The target is a TNase-like domain-containing protein from Moraxella: MQSNPSDDTNAITCRIVGISDGDTATCLDKQNQQLKIRFAQIDAPEKGQDFGQAAKKQLSELIFDKQVALAVHDKDRYGRTVAEVFVDGKNVNKLMVATGYAWAYRAYMTDSDYLLLETQAKSQGIGLWSAPNPIYPEDYRKAKKTN

The starting design is a 63-residue minibinder: SIDDYLRNEEDAIEFAIDLYIFVRENGKTELEKKVVSAIKKFLETDDLEEFKEKLKEILEELR

Modelled complex:
């Protein structure tokens, strides 16, 4: 369900002031309140995982210090705003997958474009796909838990 | 001291965001630009010690 429940606003807008990793950022709304954003439908390499810093840098290049529009999907149990993020009408979540810095998050994705974009990035051998056997972040997280 | 509070990346980023909000709400336009520049440089270089030094310089300018 949208966090903007169909009143007179089209989307939440805010300014990106922090990048935590390739699928997590912080923005400030018009009232200078922080929104912690989890990028919907994608899963980027974790901090400490191969390509984690590269994904963080890619997201930073796309959105840091820019005004973005959020299409909100949900709030998660950590209070993060789960959203698709737009700069100049371009879907940044999809750009992260298209450039090879995030996976389509199959468990939660509802837009098949994400799978197509991932397949295209893989066939081009870019970003994550320049390595022979990239590890899904979910599998990386499971391996860290057992330690 | 500020060094005790800024031991790691997460604390330094949270401090920088709080500082950004403070200088913006107080109309300190030049300091706002310096905070943004410091964060941007850190995102480019991943140099935590340089980032902390820039944040300390901005704090001194508030005094």
């Amino acid at each position: 369900m949208q966090s903007n429940p169909s009143d007179d606003t089209n989307a939440i807008t805010c300014r990106i002031v922090g990048i935590s990793d390739g699928d997590t950022a912080t923005c400030l709304d018009k009232q200078n309140q922080q929104l912690k954003i989890r990028f919907a439908q994608i899963d980027a390499p974790e901090k400490g995982q191969d390509f984690g810093q590269a994904a963080k840098k890619q997201l930073s290049e796309l959105i840091f210090d820019k005004q973005v529009a959020l299409a909100v999907h949900d709030k998660d149990r950590y209070g993060r705003t789960v959203a698709e993020v737009f700069v100049d009408g371009k879907n940044v979540n999809k750009l992260m997958v298209a450039t090879g810095y995030a996976w389509a998050y199959r468990a939660y994705m509802t837009d098949s474009d994400y799978l197509l974009l991932e397949t295209q990035a893989k066939s081009q051998g870019i970003g994550l796909w320049s390595a022979p056997n990239p590890i899904y972040p979910e599998d990386y997280r499971k391996a860290k838990k057992t330690n | 001291s500020i060094d005790d509070y800024l031991r790691n990346e997460e604390d330094a980023i949270e401090f920088a965001i709080d500082l950004y909000i403070f200088v913006r709400e107080n109309g300190k336009t030049e300091l706002e630009k310096k905070v943004v520049s410091a964060i941007k440089k850190f995102l480019e270089t991943d140099d935590l010690e340089e980032f902390k030094e820039k944040l300390k310089e901005i704090l001194e300018e508030l005094r």

The site spans strands and a helix of the target. The strands offer hydrophobic Val17, Ile19 and Leu28 alongside polar Thr26, Gln34 and Lys36. The helix contributes Gln53, Lys56 and Ser60, and just beyond it come Phe64, in a loop, and Asp65. The binder meets this surface with its first two helices. Every structure here is a computed model, and every binding outcome is a prediction drawn from those models, with nothing measured.

The first mutant carries L43E, which is predicted to weaken binding sharply. Leu43, in the binder's second helix, rests against the target's Ile19, Ser60 and Phe64. With glutamate there, the model cannot settle on a reliable pose. A likely reason is the cost of burying a negative charge against a partly hydrophobic patch.

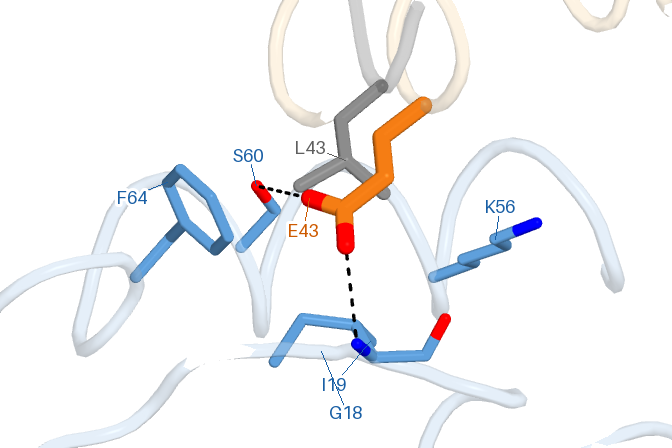
L43E, with the old side chain in gray, the new one in orange and target residues, including Ile19, Ser60 and Phe64, in blue. Here and below, any dashes link polar atoms that lie close in one sampled model; the text counts only contacts that most of the models share.

L43N leaves the design a stronger predicted binder. Asn43 gives up the target's Phe64 but stays against Ile19 and Ser60, hydrogen bonds to Ser60, and makes a backbone hydrogen bond with Gln53. Nearby, the binder's Glu44 gains a backbone hydrogen bond with Gln53, while its Asp46 trades a hydrogen bond to Gln53 for a salt bridge to Lys56. A small, neutral amide seems to suit this half-polar spot, and the mutant becomes the running best.

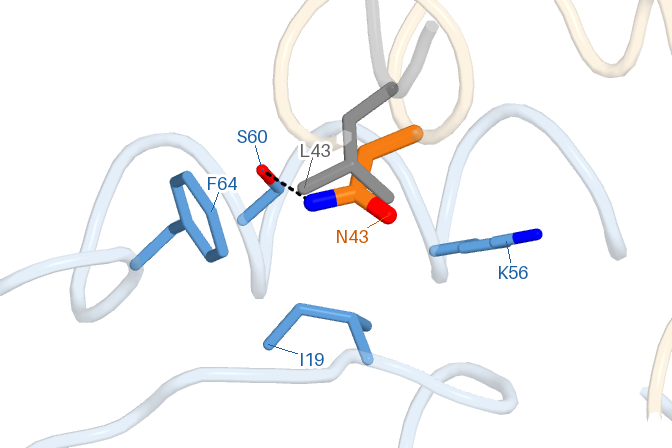
L43N beside the target's Ile19, Lys56, Ser60 and Phe64.

After V36M, the binder is expected to match the running best in affinity. Val36, in the second helix, lies against the target's Phe64 and Asp65. The longer methionine keeps both and also reaches Val17, but the extra reach brings no apparent benefit, so valine stays.

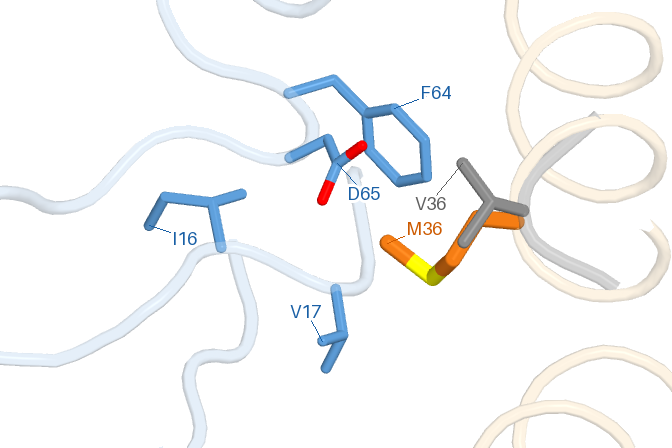
V36M with the target's Val17, Phe64 and Asp65.

With I21V and K40R together, predicted binding improves. In the first helix, Val21 touches the target's Leu28 and Asn32 just as isoleucine did. In the second, Arg40 keeps lysine's contact with the target's Phe64 and adds a salt bridge to Asp65. That bridge is a plausible source of the gain, though neither substitution is tested alone. Both carry forward.

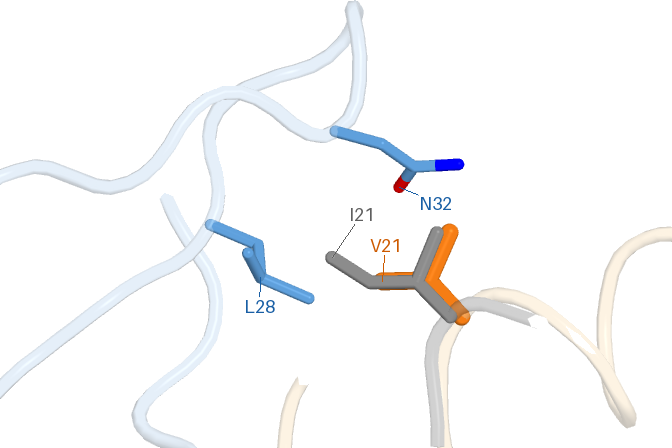
I21V next to the target's Leu28 and Asn32.

Set against the running best, the mutant with E9Y and N43Y is far inferior in modeled binding. The binder's Glu9 formed salt bridges with the target's Lys47 and Lys56, whereas Tyr9 finds no lasting partner. Tyr43 lies against the target's Ile19, Lys56, Ser60 and Phe64 and hydrogen bonds to the Ile19 backbone, but loses asparagine's bonds to Ser60 and Gln53. Contacts along the first helix shift too. Lost charge pairing, a bulky ring or both could be responsible.

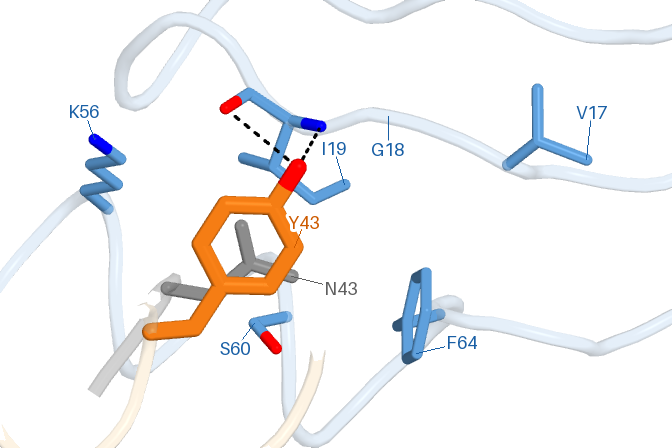
N43Y among the target's Ile19, Lys56, Ser60 and Phe64.

Combining I17Y with N43Y is predicted to weaken binding severely. The binder's Ile17, in the first helix, normally nestles against the target's Val17, Thr26 and Gln34. With tyrosines replacing both it and Asn43, no dependable pose emerges. Two large rings may crowd the interface, but their effects cannot be separated.

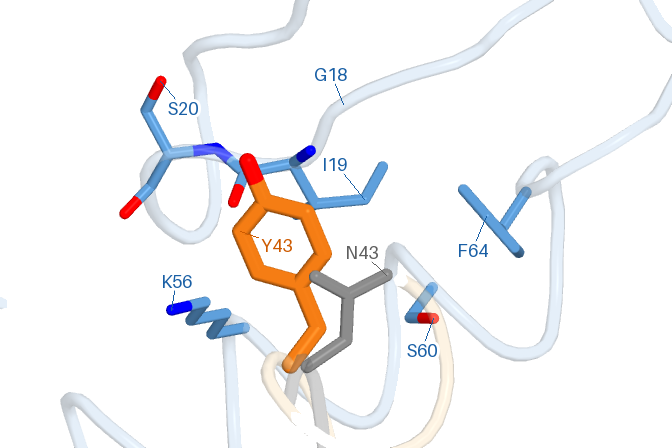
N43Y laid onto the earlier design's pose, near the target's Ile19, Lys56, Ser60 and Phe64.

E14S and I17T leave the design a much weaker predicted binder. Glu14 reached from the first helix to hydrogen bond with the target's Gln34 and pair with Lys36, and the short, uncharged serine holds neither. Thr17 still meets the target's Val17 and Gln34 and swaps Thr26 for Leu28, but offers less hydrophobic surface than isoleucine. Either change could loosen the hold on the strands.

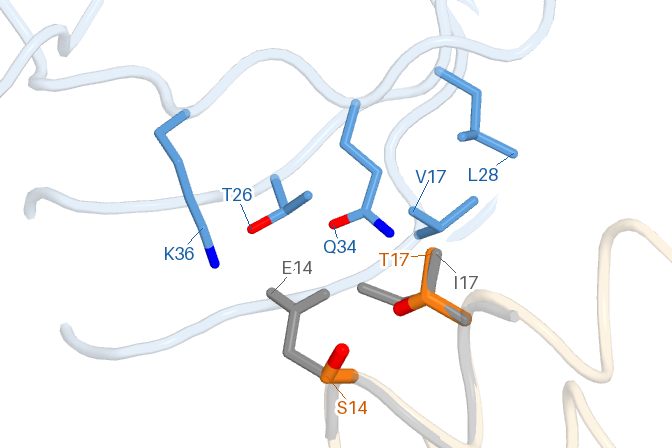
E14S and I17T facing the target's Val17, Thr26, Leu28, Gln34 and Lys36.

After R40M and E44D, the binder shows a large loss in computed affinity. Met40 retains the contact with the target's Phe64 but has no charge to pair with Asp65. Asp44 keeps the backbone hydrogen bond with the target's Gln53 that glutamate had. The missing salt bridge is the visible difference, although the shorter side chain at 44 may also matter.

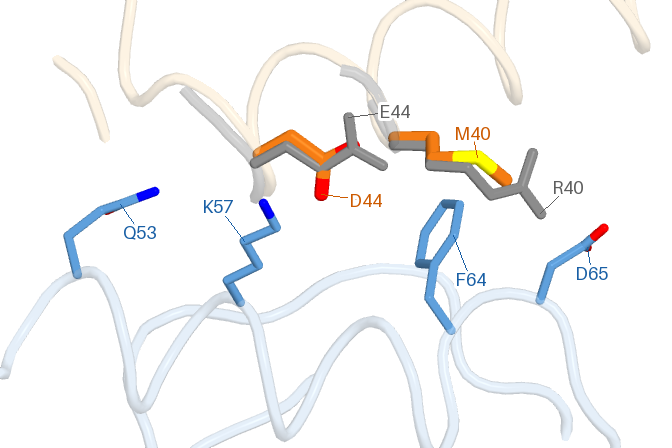
R40M and E44D with the target's Gln53, Lys57, Phe64 and Asp65.

With F42V and T45F, predicted binding stays about the same. Both second-helix positions only graze the target, around Gln53, before and after. The binder's Glu14 and Glu44 lose hydrogen bonds and its Asp46 loses the bridge to the target's Lys56, suggesting that those links are not essential. Neither substitution is kept.

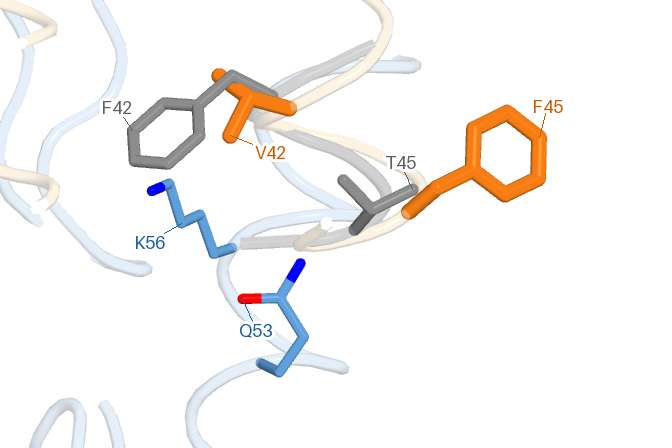
F42V and T45F near the target's Gln53 and Lys56.

The L48F mutant proves superior to the running best in modeled binding. Position 48 lies in the binder's third helix, where neither leucine nor phenylalanine engages the target consistently. Elsewhere, the binder's Glu9 loses its bridge to Lys56 and its Glu14 the hydrogen bond to Gln34, so the contacts do not explain the gain. The ring might help support the binder's own fold, but that is a guess. Phe48 carries forward.

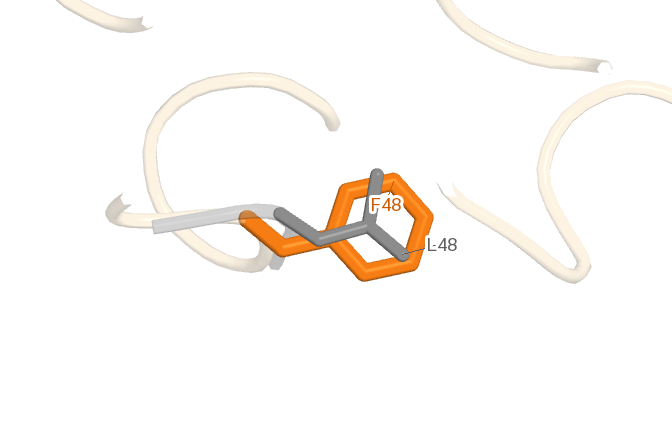
L48F, with no target residue close enough to draw.

Pairing I17S with R40L is predicted to weaken binding greatly. Little Ser17 keeps only the target's Gln34, letting go of Val17 and Thr26. Leu40 still touches the target's Phe64 but forfeits the salt bridge to Asp65. The binder's Glu10 gains a bridge to Lys36 and its Glu14 a backbone hydrogen bond with Gln34, which apparently cannot make up for changes on both helices.

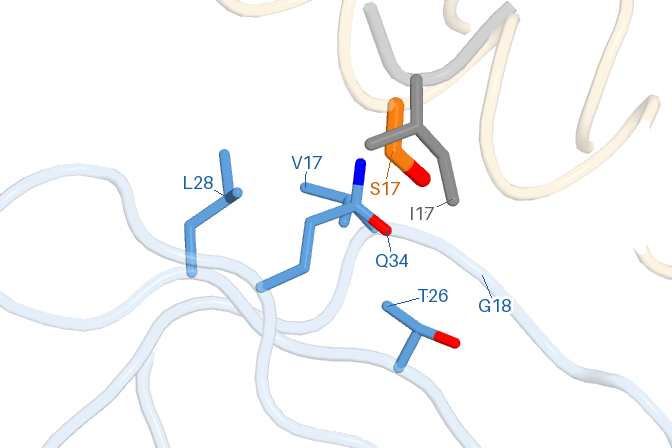
I17S opposite the target's Val17, Thr26, Leu28 and Gln34.

D3E leaves the design about as good a predicted binder as before. Position 3 sits in a loop at the binder's N-terminus, and neither acidic side chain has a regular partner on the target. Aspartate remains.

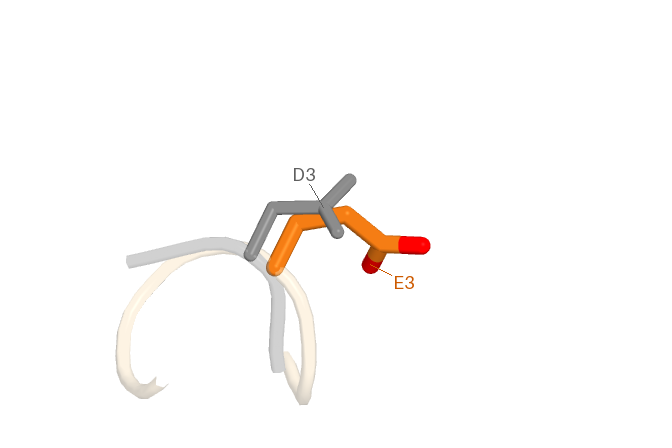
D3E, with no target residue in range.

After R24L and I39Q, the binder is expected to gain affinity over the running best. Arg24, in the first helix, held a positive charge near the target's Arg15. Leucine removes that likely repulsion and just brushes Asn32. In the second helix, Gln39 preserves isoleucine's contact with the target's Phe64 and adds a hydrogen bond to the backbone of Val17. The binder's Ile17 also picks up Gly18, while its Val21 slips away from Asn32. Both substitutions make chemical sense, so the credit cannot be divided, and both are kept.

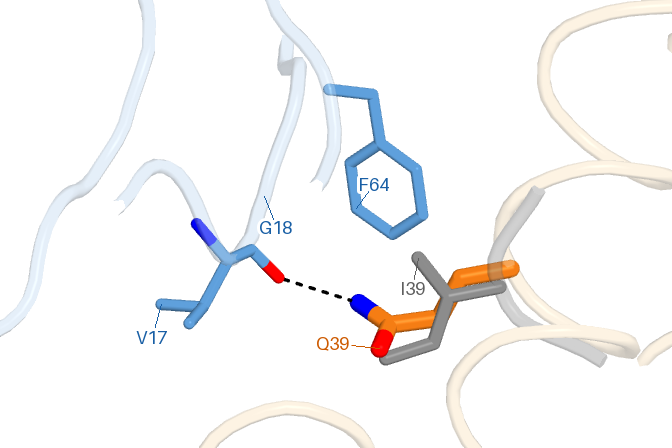
I39Q beside the target's Val17, Gly18 and Phe64.

With E44G, predicted binding is essentially unchanged. In the running best, Glu44 only skims the target's Gln53 and Lys57, and glycine does the same. The side chain appears to contribute little, and glutamate stays.

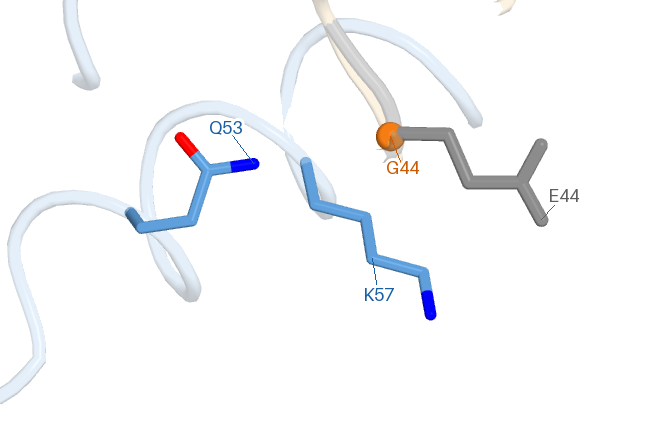
E44G near the target's Gln53 and Lys57.

The D11S mutant is indistinguishable from the running best in modeled binding. Although position 11 belongs to the first helix, neither aspartate nor serine keeps in touch with the target, which may be why the lost charge goes unnoticed. It is not adopted.

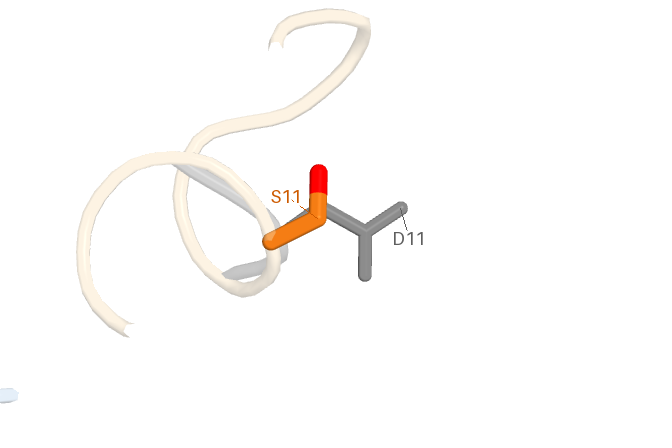
D11S, with no target residue near enough to show.

Introducing I17L and F42Y is predicted to weaken binding by a wide margin. Leu17 keeps the target's Val17 and Thr26 but loses Gly18 and Gln34. Tyr42 remains on the fringe of the target's Gln53 and Lys56, like phenylalanine, and the binder's Glu9 regains its bridge to Lys56. Leucine is isoleucine's size but branches farther from the backbone, so shape may matter at 17, though an effect of the new hydroxyl at 42 cannot be excluded.

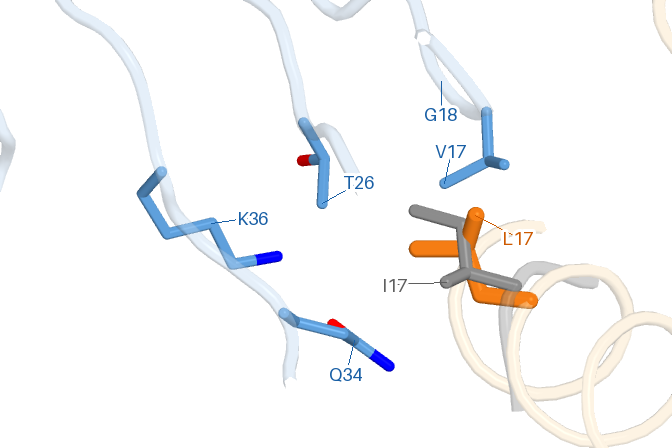
I17L against the target's Val17, Gly18, Thr26 and Gln34.

D3E, tried on the current running best, again leaves an equally good predicted binder. The loop residue still stays clear of the target, and the substitution is dropped.

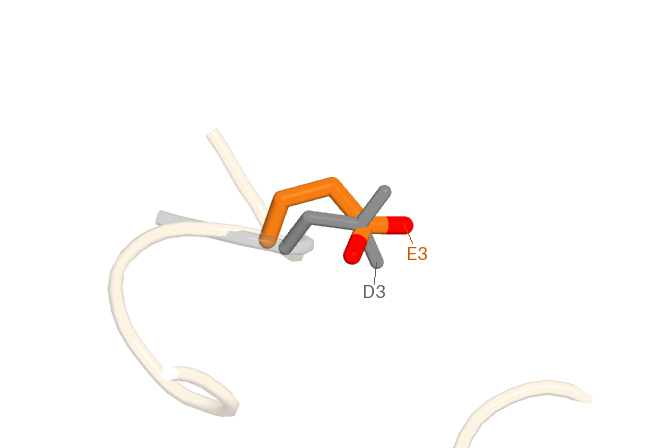
D3E on the updated design, with no target residue close by.

After V23A and E61L, the binder shows roughly the same computed affinity as the running best. Neither position, in the first and third helices respectively, has a stable target contact before or after. The binder's Asp18 loses a hydrogen bond to the target's Gln34 and its Val36 loses touch with Phe64, at no evident cost. Neither substitution carries forward.

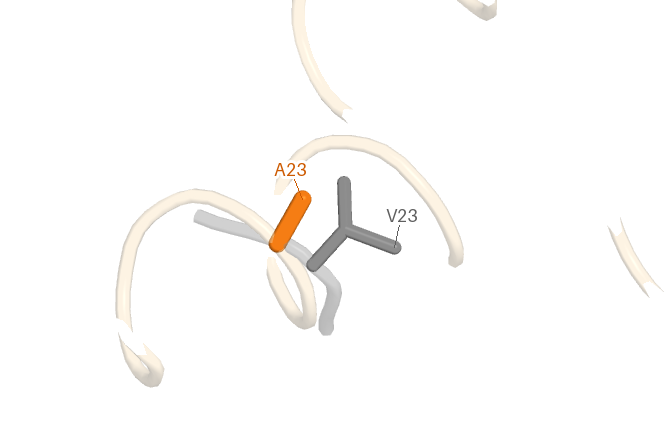
V23A, with no target residue within drawing range.

The best design overall combines I21V, R24L, I39Q, K40R, L43N and L48F. Its modeled interface is confident, and it is predicted to bind far better than the start: SIDDYLRNEEDAIEFAIDLYVFVLENGKTELEKKVVSAQRKFNETDDFEEFKEKLKEILEELR

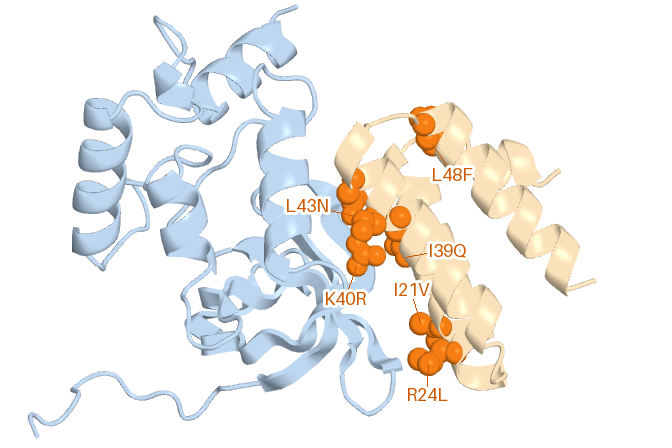
The final complex, with the target in pale blue, the binder in pale orange and side chains that differ from the start as orange spheres.

What does this target want from a binder? Along the first helix, the predictions favor hydrophobic side chains over the strands: Ile17, Tyr20 and Val21 together cover the target's Val17, Thr26 and Leu28, with acidic Glu14 paired to Lys36 and Asp18 bonded to Gln34. Isoleucine looks the safest choice at 17, since every mutant replacing it has much weaker predicted binding, though each also carries another substitution. At 24, near the target's Arg15, an uncharged residue appears preferable.

Along the second helix, the predictions favor side chains that combine close contact with a specific polar bond. Beside Val36, Gln39 touches the target's Phe64 while bonding to its Val17 backbone, and Arg40 touches Phe64 while pairing with Asp65. Asn43 fits against the target's Ile19 and bonds to Ser60, and it is worth keeping along with Phe48, away from the interface. The models argue against glutamate at 43 and, less directly, against tyrosine there, hydrophobic replacements for Arg40, and stripping the acidic side chains from 9 or 14.